# An antibody Fv against Helicobacter BKH40_02755

A lysine set between glutamates on a helix is the most distinctive residue of this site on BKH40_02755, a nucleoid-associated protein from Helicobacter. Beyond it lie a stretch of small and hydrophobic side chains and a loop with a pair of glycines. All structures and binding changes described here come from a prediction model, and none has been measured.

Target sequence, possibly a single domain: MFDPKILQNLMGSVQEQIQNYEDEAKNKVFSTKSGGGLVEVKMNGNGEVIDITIDDELLSDKSSLQVLLISAINEANKEVENLKKESAMSKLKDFNLFT

Starting Fv: VH: QVQLVQSGAEVKKPGSSVKVSCKASGGSSSVLFYGWVRQAPGQGLEWVGSVFPFSGVANYARKFQGRVTITADKSSNIAYMELTSLRFEDTAVYYCARNNFYSDSDSPYYGLYKLGVWGQGTTVTVSS VL: QSALTQPPSASGSPGQSVTISCTGTYNDIGYSDYVSWYQQHAGKVPKLMIFENKRASSGVPDRFSGSKSGNTASLTVSGLQAEDEADYYCSSYNAPSEKWVFGGGTKLTVL

Numbering runs sequentially along each chain. Binder residues are labelled heavy or light, and all others belong to the target. Each step mutates the parent, meaning the best design so far.

## The CDR3 loops and the glycine pair

Step 1 is light A95E in CDR-L3, where the alanine rests against Glu75. Predicted recognition of the target is poorer than in the parent. The model finds no convincing complex, plausibly because one carboxylate now faces another. The alanine stays.

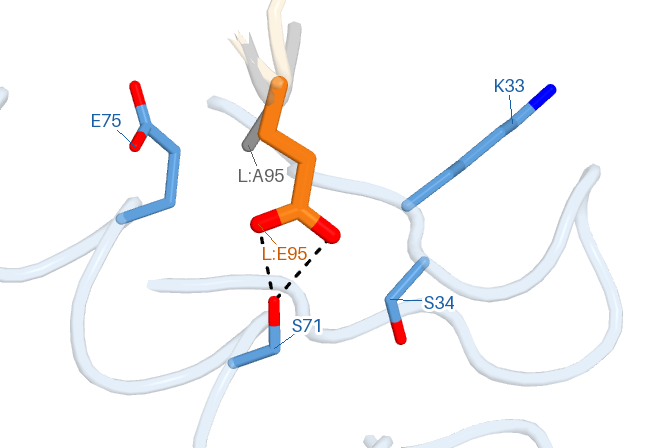
Light A95E near target Lys33, Ser34, Ser71 and Glu75, with the old side chain gray, the new one orange and target residues blue. These views use one predicted model apiece and draw its polar contacts as dashes; a bond that most other predictions lack is treated as absent in the text.

Step 2 makes heavy F101Y in CDR-H3, whose phenylalanine lies against Ser64 and Val67. The mutation is predicted to improve binding and is carried forward. Tyrosine keeps both contacts and also reaches Ser63. A ring with a polar tip may suit this serine-lined stretch of helix better than a wholly nonpolar one.

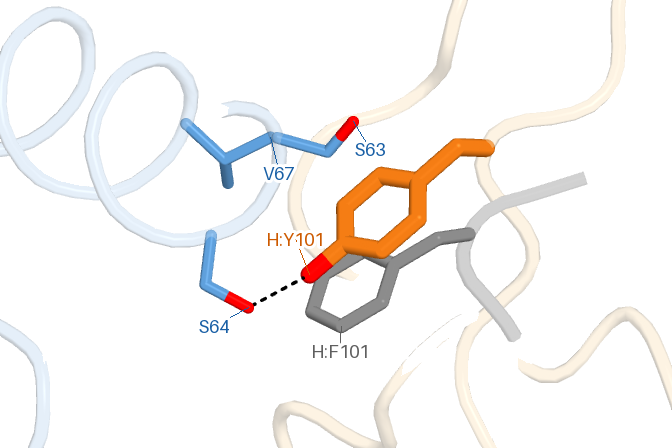
Heavy F101Y beside target Ser63, Ser64 and Val67.

Step 3 adds a hydroxyl in CDR-H2 with heavy F52Y, on a ring that covers Gly35 and Gly36. Predicted affinity goes down, so phenylalanine remains. Tyrosine touches only Gly35, and light Glu98 loses its hydrogen bond to that residue's backbone. Glycines let a ring lie close to the main chain, perhaps leaving little room for an extra atom.

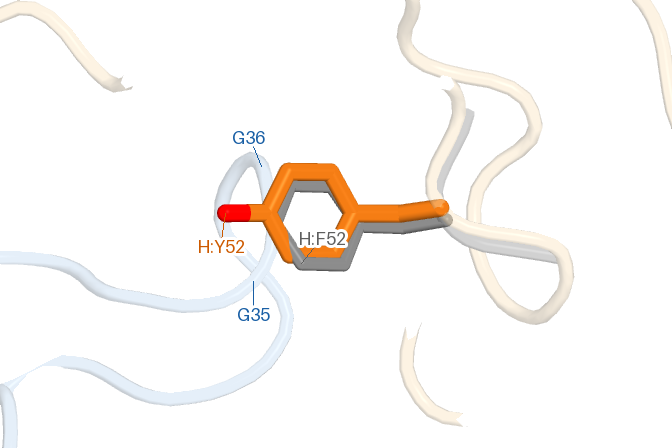
Heavy F52Y at target Gly35 and Gly36.

Step 4 is heavy G111I, at a CDR-H3 glycine with no persistent target contact. The resulting binder is predicted to grip more firmly and becomes the parent. Isoleucine meets Val67, while heavy Tyr101 loses its contact there. The gain may come from covering the valine or from restraining a flexible loop.

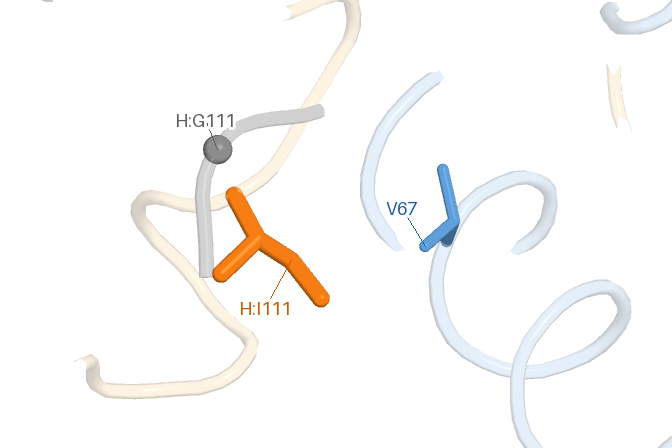
Heavy G111I next to target Val67.

## The charged patch and the surface around Leu38

Step 5 makes light Y31R in CDR-L1. The tyrosine hydrogen-bonds to Glu75, lies against Glu75 and Lys78, and has a backbone hydrogen bond with Lys78. Modelled recognition is about equal to the parent's, and tyrosine is kept. Arginine preserves the Lys78 contacts and forms salt bridges with Glu75 and Glu79, while heavy Phe52 picks up Gly36. Exposed ion pairs must compete with water, so they may merely compensate for the lost ring.

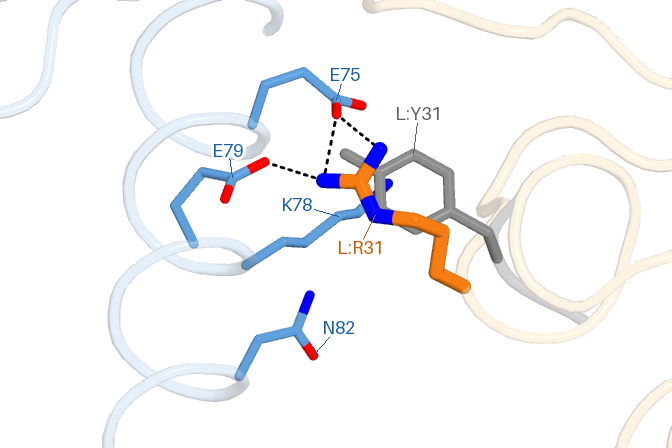
Light Y31R among target Glu75, Lys78, Glu79 and Asn82.

Step 6, heavy F54L, replaces a CDR-H2 ring that touches Leu38, Glu57, Leu58 and Asp61. This is expected to improve binding, and leucine passes to the new parent. It reaches only Leu38 and Glu57; elsewhere, heavy Phe52 gains Gly36 and heavy Leu32 leaves Val67. The smaller side chain may let the loop settle better over the glycines, a reminder that more contact need not mean a better fit.

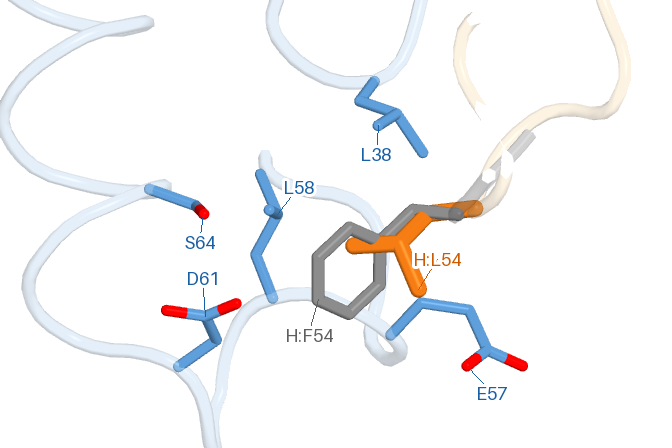
Heavy F54L with target Leu38, Glu57, Leu58, Asp61 and Ser64.

Step 7 combines heavy F52R, L54I, S55K and L112I. In the parent, heavy Phe52 covers the glycines, heavy Leu54 meets Leu38 and Glu57, heavy Ser55 touches Leu38 and hydrogen-bonds to the Gly35 backbone, and heavy Leu112 contacts Val67. Predicted affinity falls steeply, and the set is discarded. No reliable pose emerges. Long, positively charged side chains may fit poorly over the glycines and Leu38, but no single mutation can be blamed.

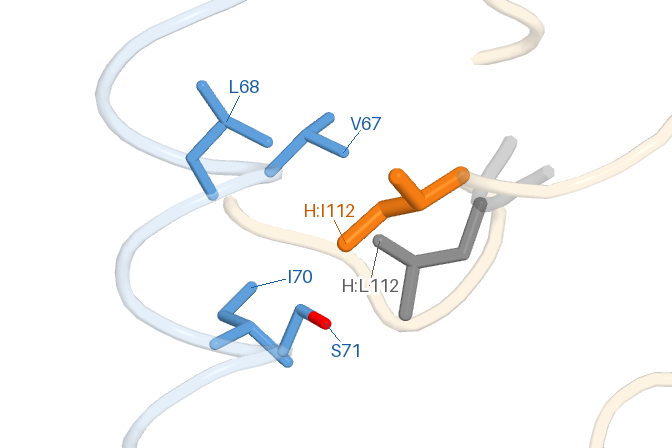
Heavy L112I near target Val67, Leu68, Ile70 and Ser71, with the variant superposed on the parent's pose.

Step 8 lengthens a CDR-L1 acid with light D33E. The aspartate forms a salt bridge with Lys78. The variant is expected to hold the target about as firmly as the parent, which is retained. Glutamate touches Lys78 without pairing with its charge, suggesting that this bridge contributes little.

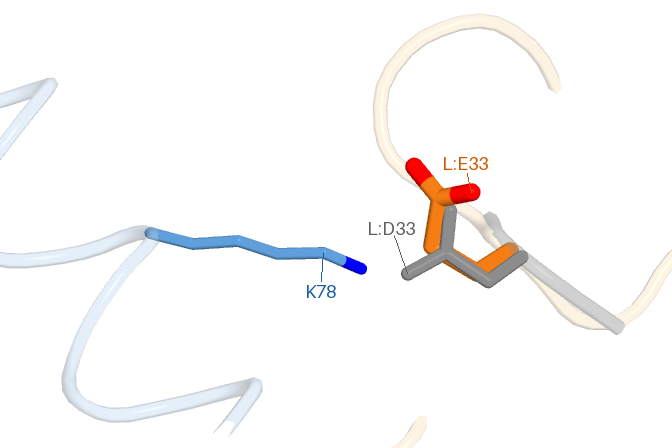
Light D33E beside target Lys78.

## The aromatic contacts

Step 9 tries heavy F52Y again, now in a parent carrying heavy Ile111 and Leu54. The phenylalanine spans Gly35 and Gly36. Computed recognition is poorer, and the mutation is dropped. This time tyrosine keeps both glycine contacts, so lost contacts cannot explain the result. Burying a hydroxyl without a good partner is one possible cost.

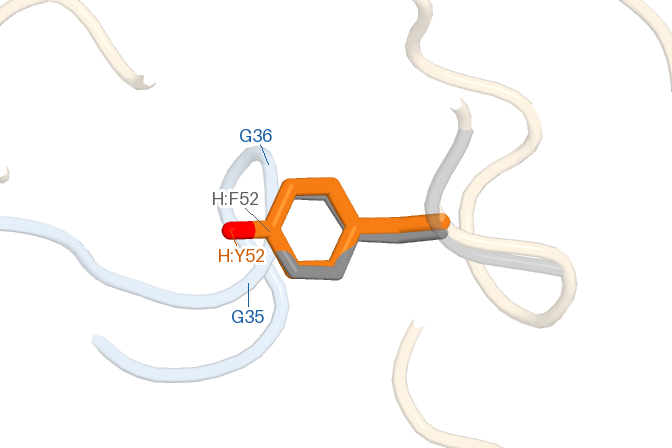
Heavy F52Y over target Gly35 and Gly36.

Step 10 is light Y31W, enlarging the ring that contacts and hydrogen-bonds with Glu75 and Lys78. It is predicted to make little difference to binding, so the parent stands. Tryptophan preserves both hydrogen bonds and lies along Lys78, Glu79 and Asn82. Meanwhile heavy Leu54 loses Glu57 and light Pro96 loses Glu75. This position seems to accept several large side chains able to donate a hydrogen bond.

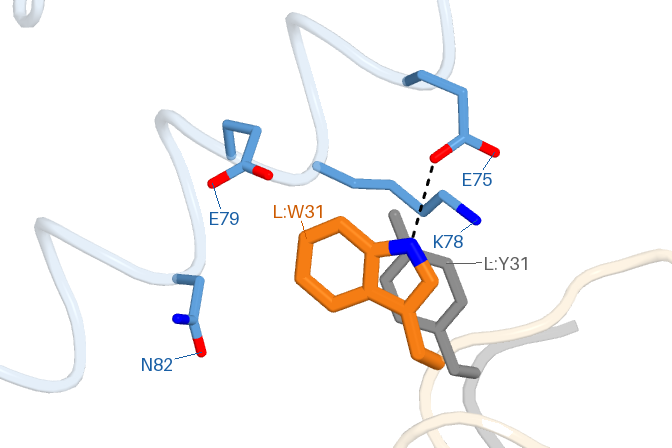
Light Y31W alongside target Glu75, Lys78, Glu79 and Asn82.

Step 11 brings together heavy S30Y, V57N, L112Y and Y113L. Heavy Ser30, in CDR-H1, hydrogen-bonds to Asp61; heavy Val57 touches Gly36; heavy Leu112 touches Val67; and heavy Tyr113 both leans on Ser71 and hydrogen-bonds to it. Predicted affinity drops sharply, and none of these is kept. The model cannot place the binder with confidence. Altering side-chain shape across so much of the interface may spoil the fit, though the individual effects are unknown.

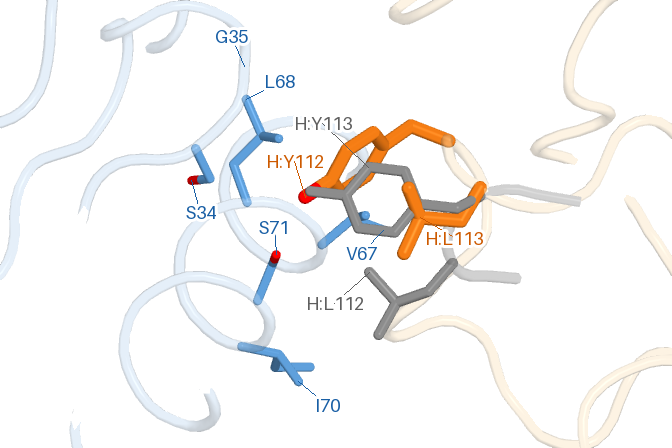
Heavy L112Y and Y113L near target Ser34, Gly35, Val67, Leu68, Ile70 and Ser71, with the variant superposed on the parent's pose.

Step 12, heavy Y113F, removes the hydroxyl from the CDR-H3 tyrosine bonded to Ser71. The predicted grip is about as firm as before, and tyrosine stays. Phenylalanine gives up the hydrogen bond but rests on Leu68 and Ser71. Light Glu98 also settles against Gly35, while heavy Phe52 loses Gly36. The hydroxyl appears dispensable when the ring remains.

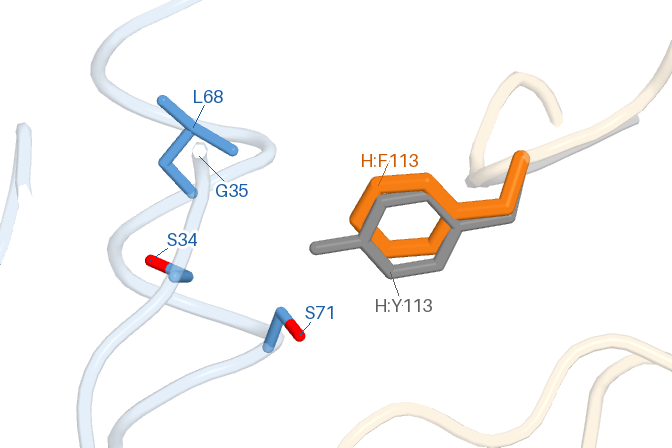
Heavy Y113F with target Ser34, Gly35, Leu68 and Ser71.

Step 13 is heavy F52T, exchanging the ring over Gly35 and Gly36 for a short polar side chain. Modelled recognition is far poorer than in the parent, which keeps its phenylalanine. Threonine reaches only Gly35, and heavy Ile111 loses Val67. Taken with the tyrosine results, this suggests that the glycines favor a broad, flat, nonpolar cover.

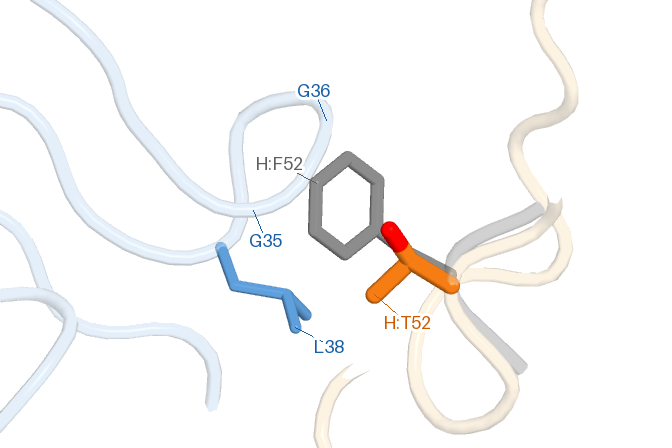
Heavy F52T near target Gly35, Gly36 and Leu38.

## The long helix and the adjoining loops

Step 14 combines heavy Y110K and I111N with light Y31R and Y34S. Heavy Tyr110 has no lasting target contact, and heavy Ile111 sits on Val67. Light Tyr31 engages Glu75 and Lys78, and light Tyr34 only grazes Ser71. Together the mutations are predicted to improve binding, and all are carried forward.

Heavy Lys110 now lies across Gln66, Val67 and Ile70, presumably using the hydrocarbon part of its side chain. Heavy Asn111 just brushes Val67, and light Ser34 makes no stable contact. Light Arg31 bridges to Glu75 and Glu79 and keeps the Lys78 contacts, though close to that residue's positive charge. Heavy Leu32, Tyr101 and Leu112 gain Ser64, Val67 and Ile70, respectively, while heavy Phe52 loses Gly36 and light Pro96 loses Glu75. Light Y31R alone was neutral in an earlier parent, so wider coverage of the helix is a plausible explanation, but no one mutation can be credited.

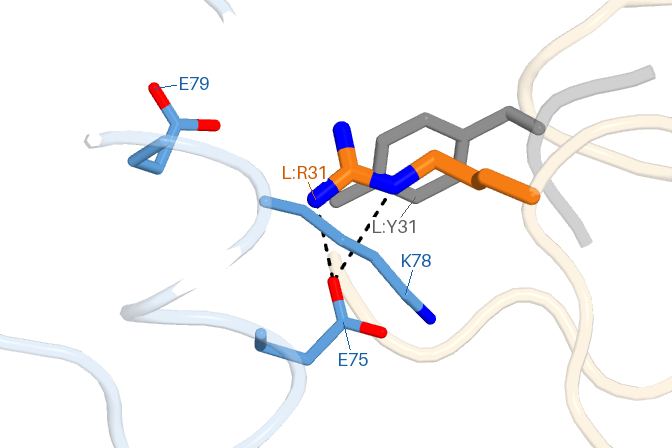
Light Y31R facing target Glu75, Lys78 and Glu79.

Step 15 is heavy Y101Q. The tyrosine by now touches Ser63, Ser64 and Val67 and hydrogen-bonds to Ser64. Predicted affinity stays about the same, and the parent is unchanged. Glutamine holds no steady contact, heavy Lys110 loses Val67 and Ile70, and heavy Leu112 loses Ser71. The contacts do not explain this tolerance, which cautions against treating the ring as essential.

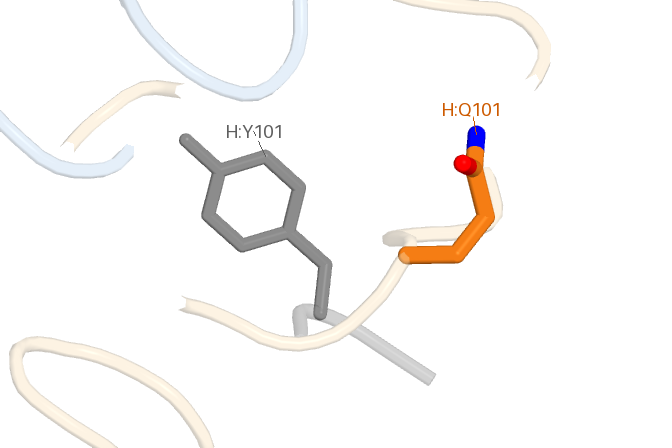
Heavy Y101Q, with the parent superposed on the variant's pose and no target residue near enough to draw.

Step 16 joins heavy S30H with light R31H, A95Y and E98W. Heavy Ser30 bonds to Asp61, light Arg31 engages Glu75, Lys78 and Glu79, light Ala95 touches Glu75, and light Glu98 hydrogen-bonds to the backbone of both glycines. The variant is predicted to grip far less firmly and is set aside. It has no dependable pose. Crowding by the new rings and loss of polar contacts are both possible causes.

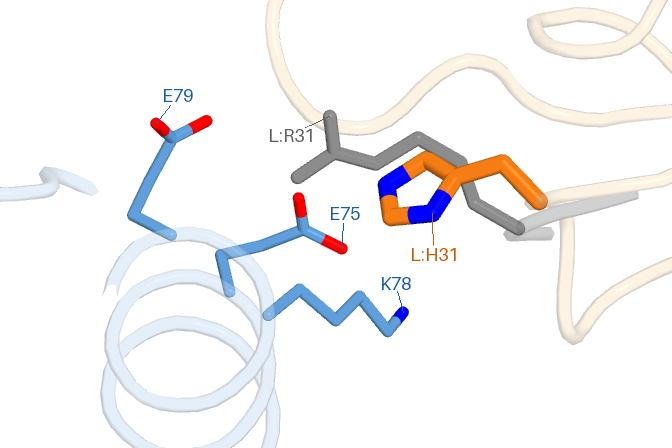
Light R31H near target Glu75, Lys78 and Glu79, with the variant superposed on the parent's pose.

Step 17 makes heavy S55P, replacing the CDR-H2 serine that touches Leu38 and hydrogen-bonds to the Gly35 backbone. Computed recognition is poorer, so serine stays. Proline contacts Gly36 and Leu38 but lacks the hydrogen bond. Heavy Phe52 gains Gly36 and heavy Tyr102 engages Ser64 and Val67, whereas heavy Leu32 loses Ser64 and Leu68 and heavy Val57 loses Gly36. A rigid residue with no hydrogen-bond donor may shift the loop and its neighbors.

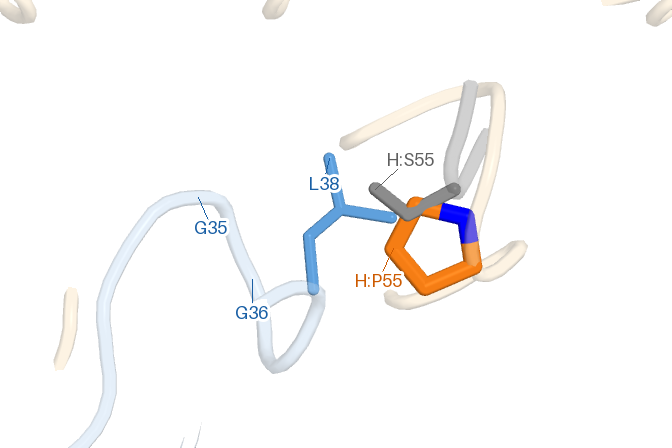
Heavy S55P beside target Gly35, Gly36 and Leu38.

## The interface as a whole

The best design is the one from step 14. It differs from the start by heavy F54L, F101Y, Y110K and G111N and light Y31R and Y34S. Its interface is modelled with confidence, and it is predicted to bind far better than the starting Fv.

Final sequence: VH: QVQLVQSGAEVKKPGSSVKVSCKASGGSSSVLFYGWVRQAPGQGLEWVGSVFPLSGVANYARKFQGRVTITADKSSNIAYMELTSLRFEDTAVYYCARNNYYSDSDSPYKNLYKLGVWGQGTTVTVSS VL: QSALTQPPSASGSPGQSVTISCTGTYNDIGRSDSVSWYQQHAGKVPKLMIFENKRASSGVPDRFSGSKSGNTASLTVSGLQAEDEADYYCSSYNAPSEKWVFGGGTKLTVL

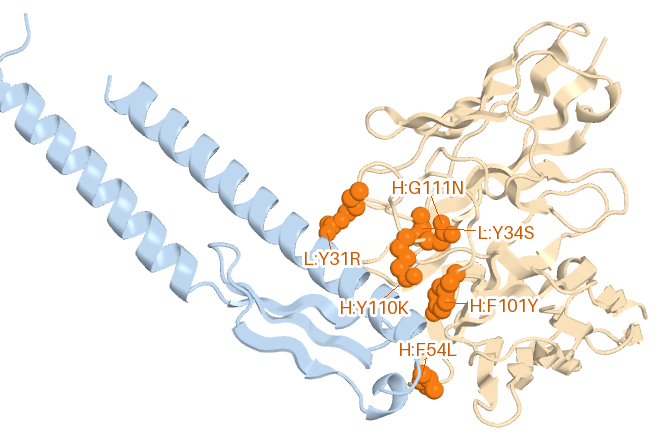
The final complex, with the target pale blue, the binder pale orange and side chains that differ from the start as orange spheres.

At the glycine loop, the predictions favor phenylalanine at heavy 52 over tyrosine and especially threonine. They also favor serine over proline at heavy 55, and leucine over phenylalanine at heavy 54, against Leu38. Light Glu98 bonds to the glycine backbone, and heavy Ser30 and framework Lys74 pair with Asp61 and Glu57, although none of these is tested alone.

Along the helix from Ser63 to Ser71, the preferred design spreads hydrocarbon surface over Val67, Leu68 and Ile70 through heavy Leu32, Tyr101, Lys110, Leu112 and Tyr113. Either tyrosine or phenylalanine serves at heavy 113. At heavy 101, tyrosine is preferred to phenylalanine, though glutamine matches tyrosine in the final background.

The charged patch around Lys78 is more permissive, accepting tyrosine, tryptophan or arginine at light 31 and either acid at light 33. The predictions argue against an acid at light 95, facing Glu75, and against replacing several established contact residues at once.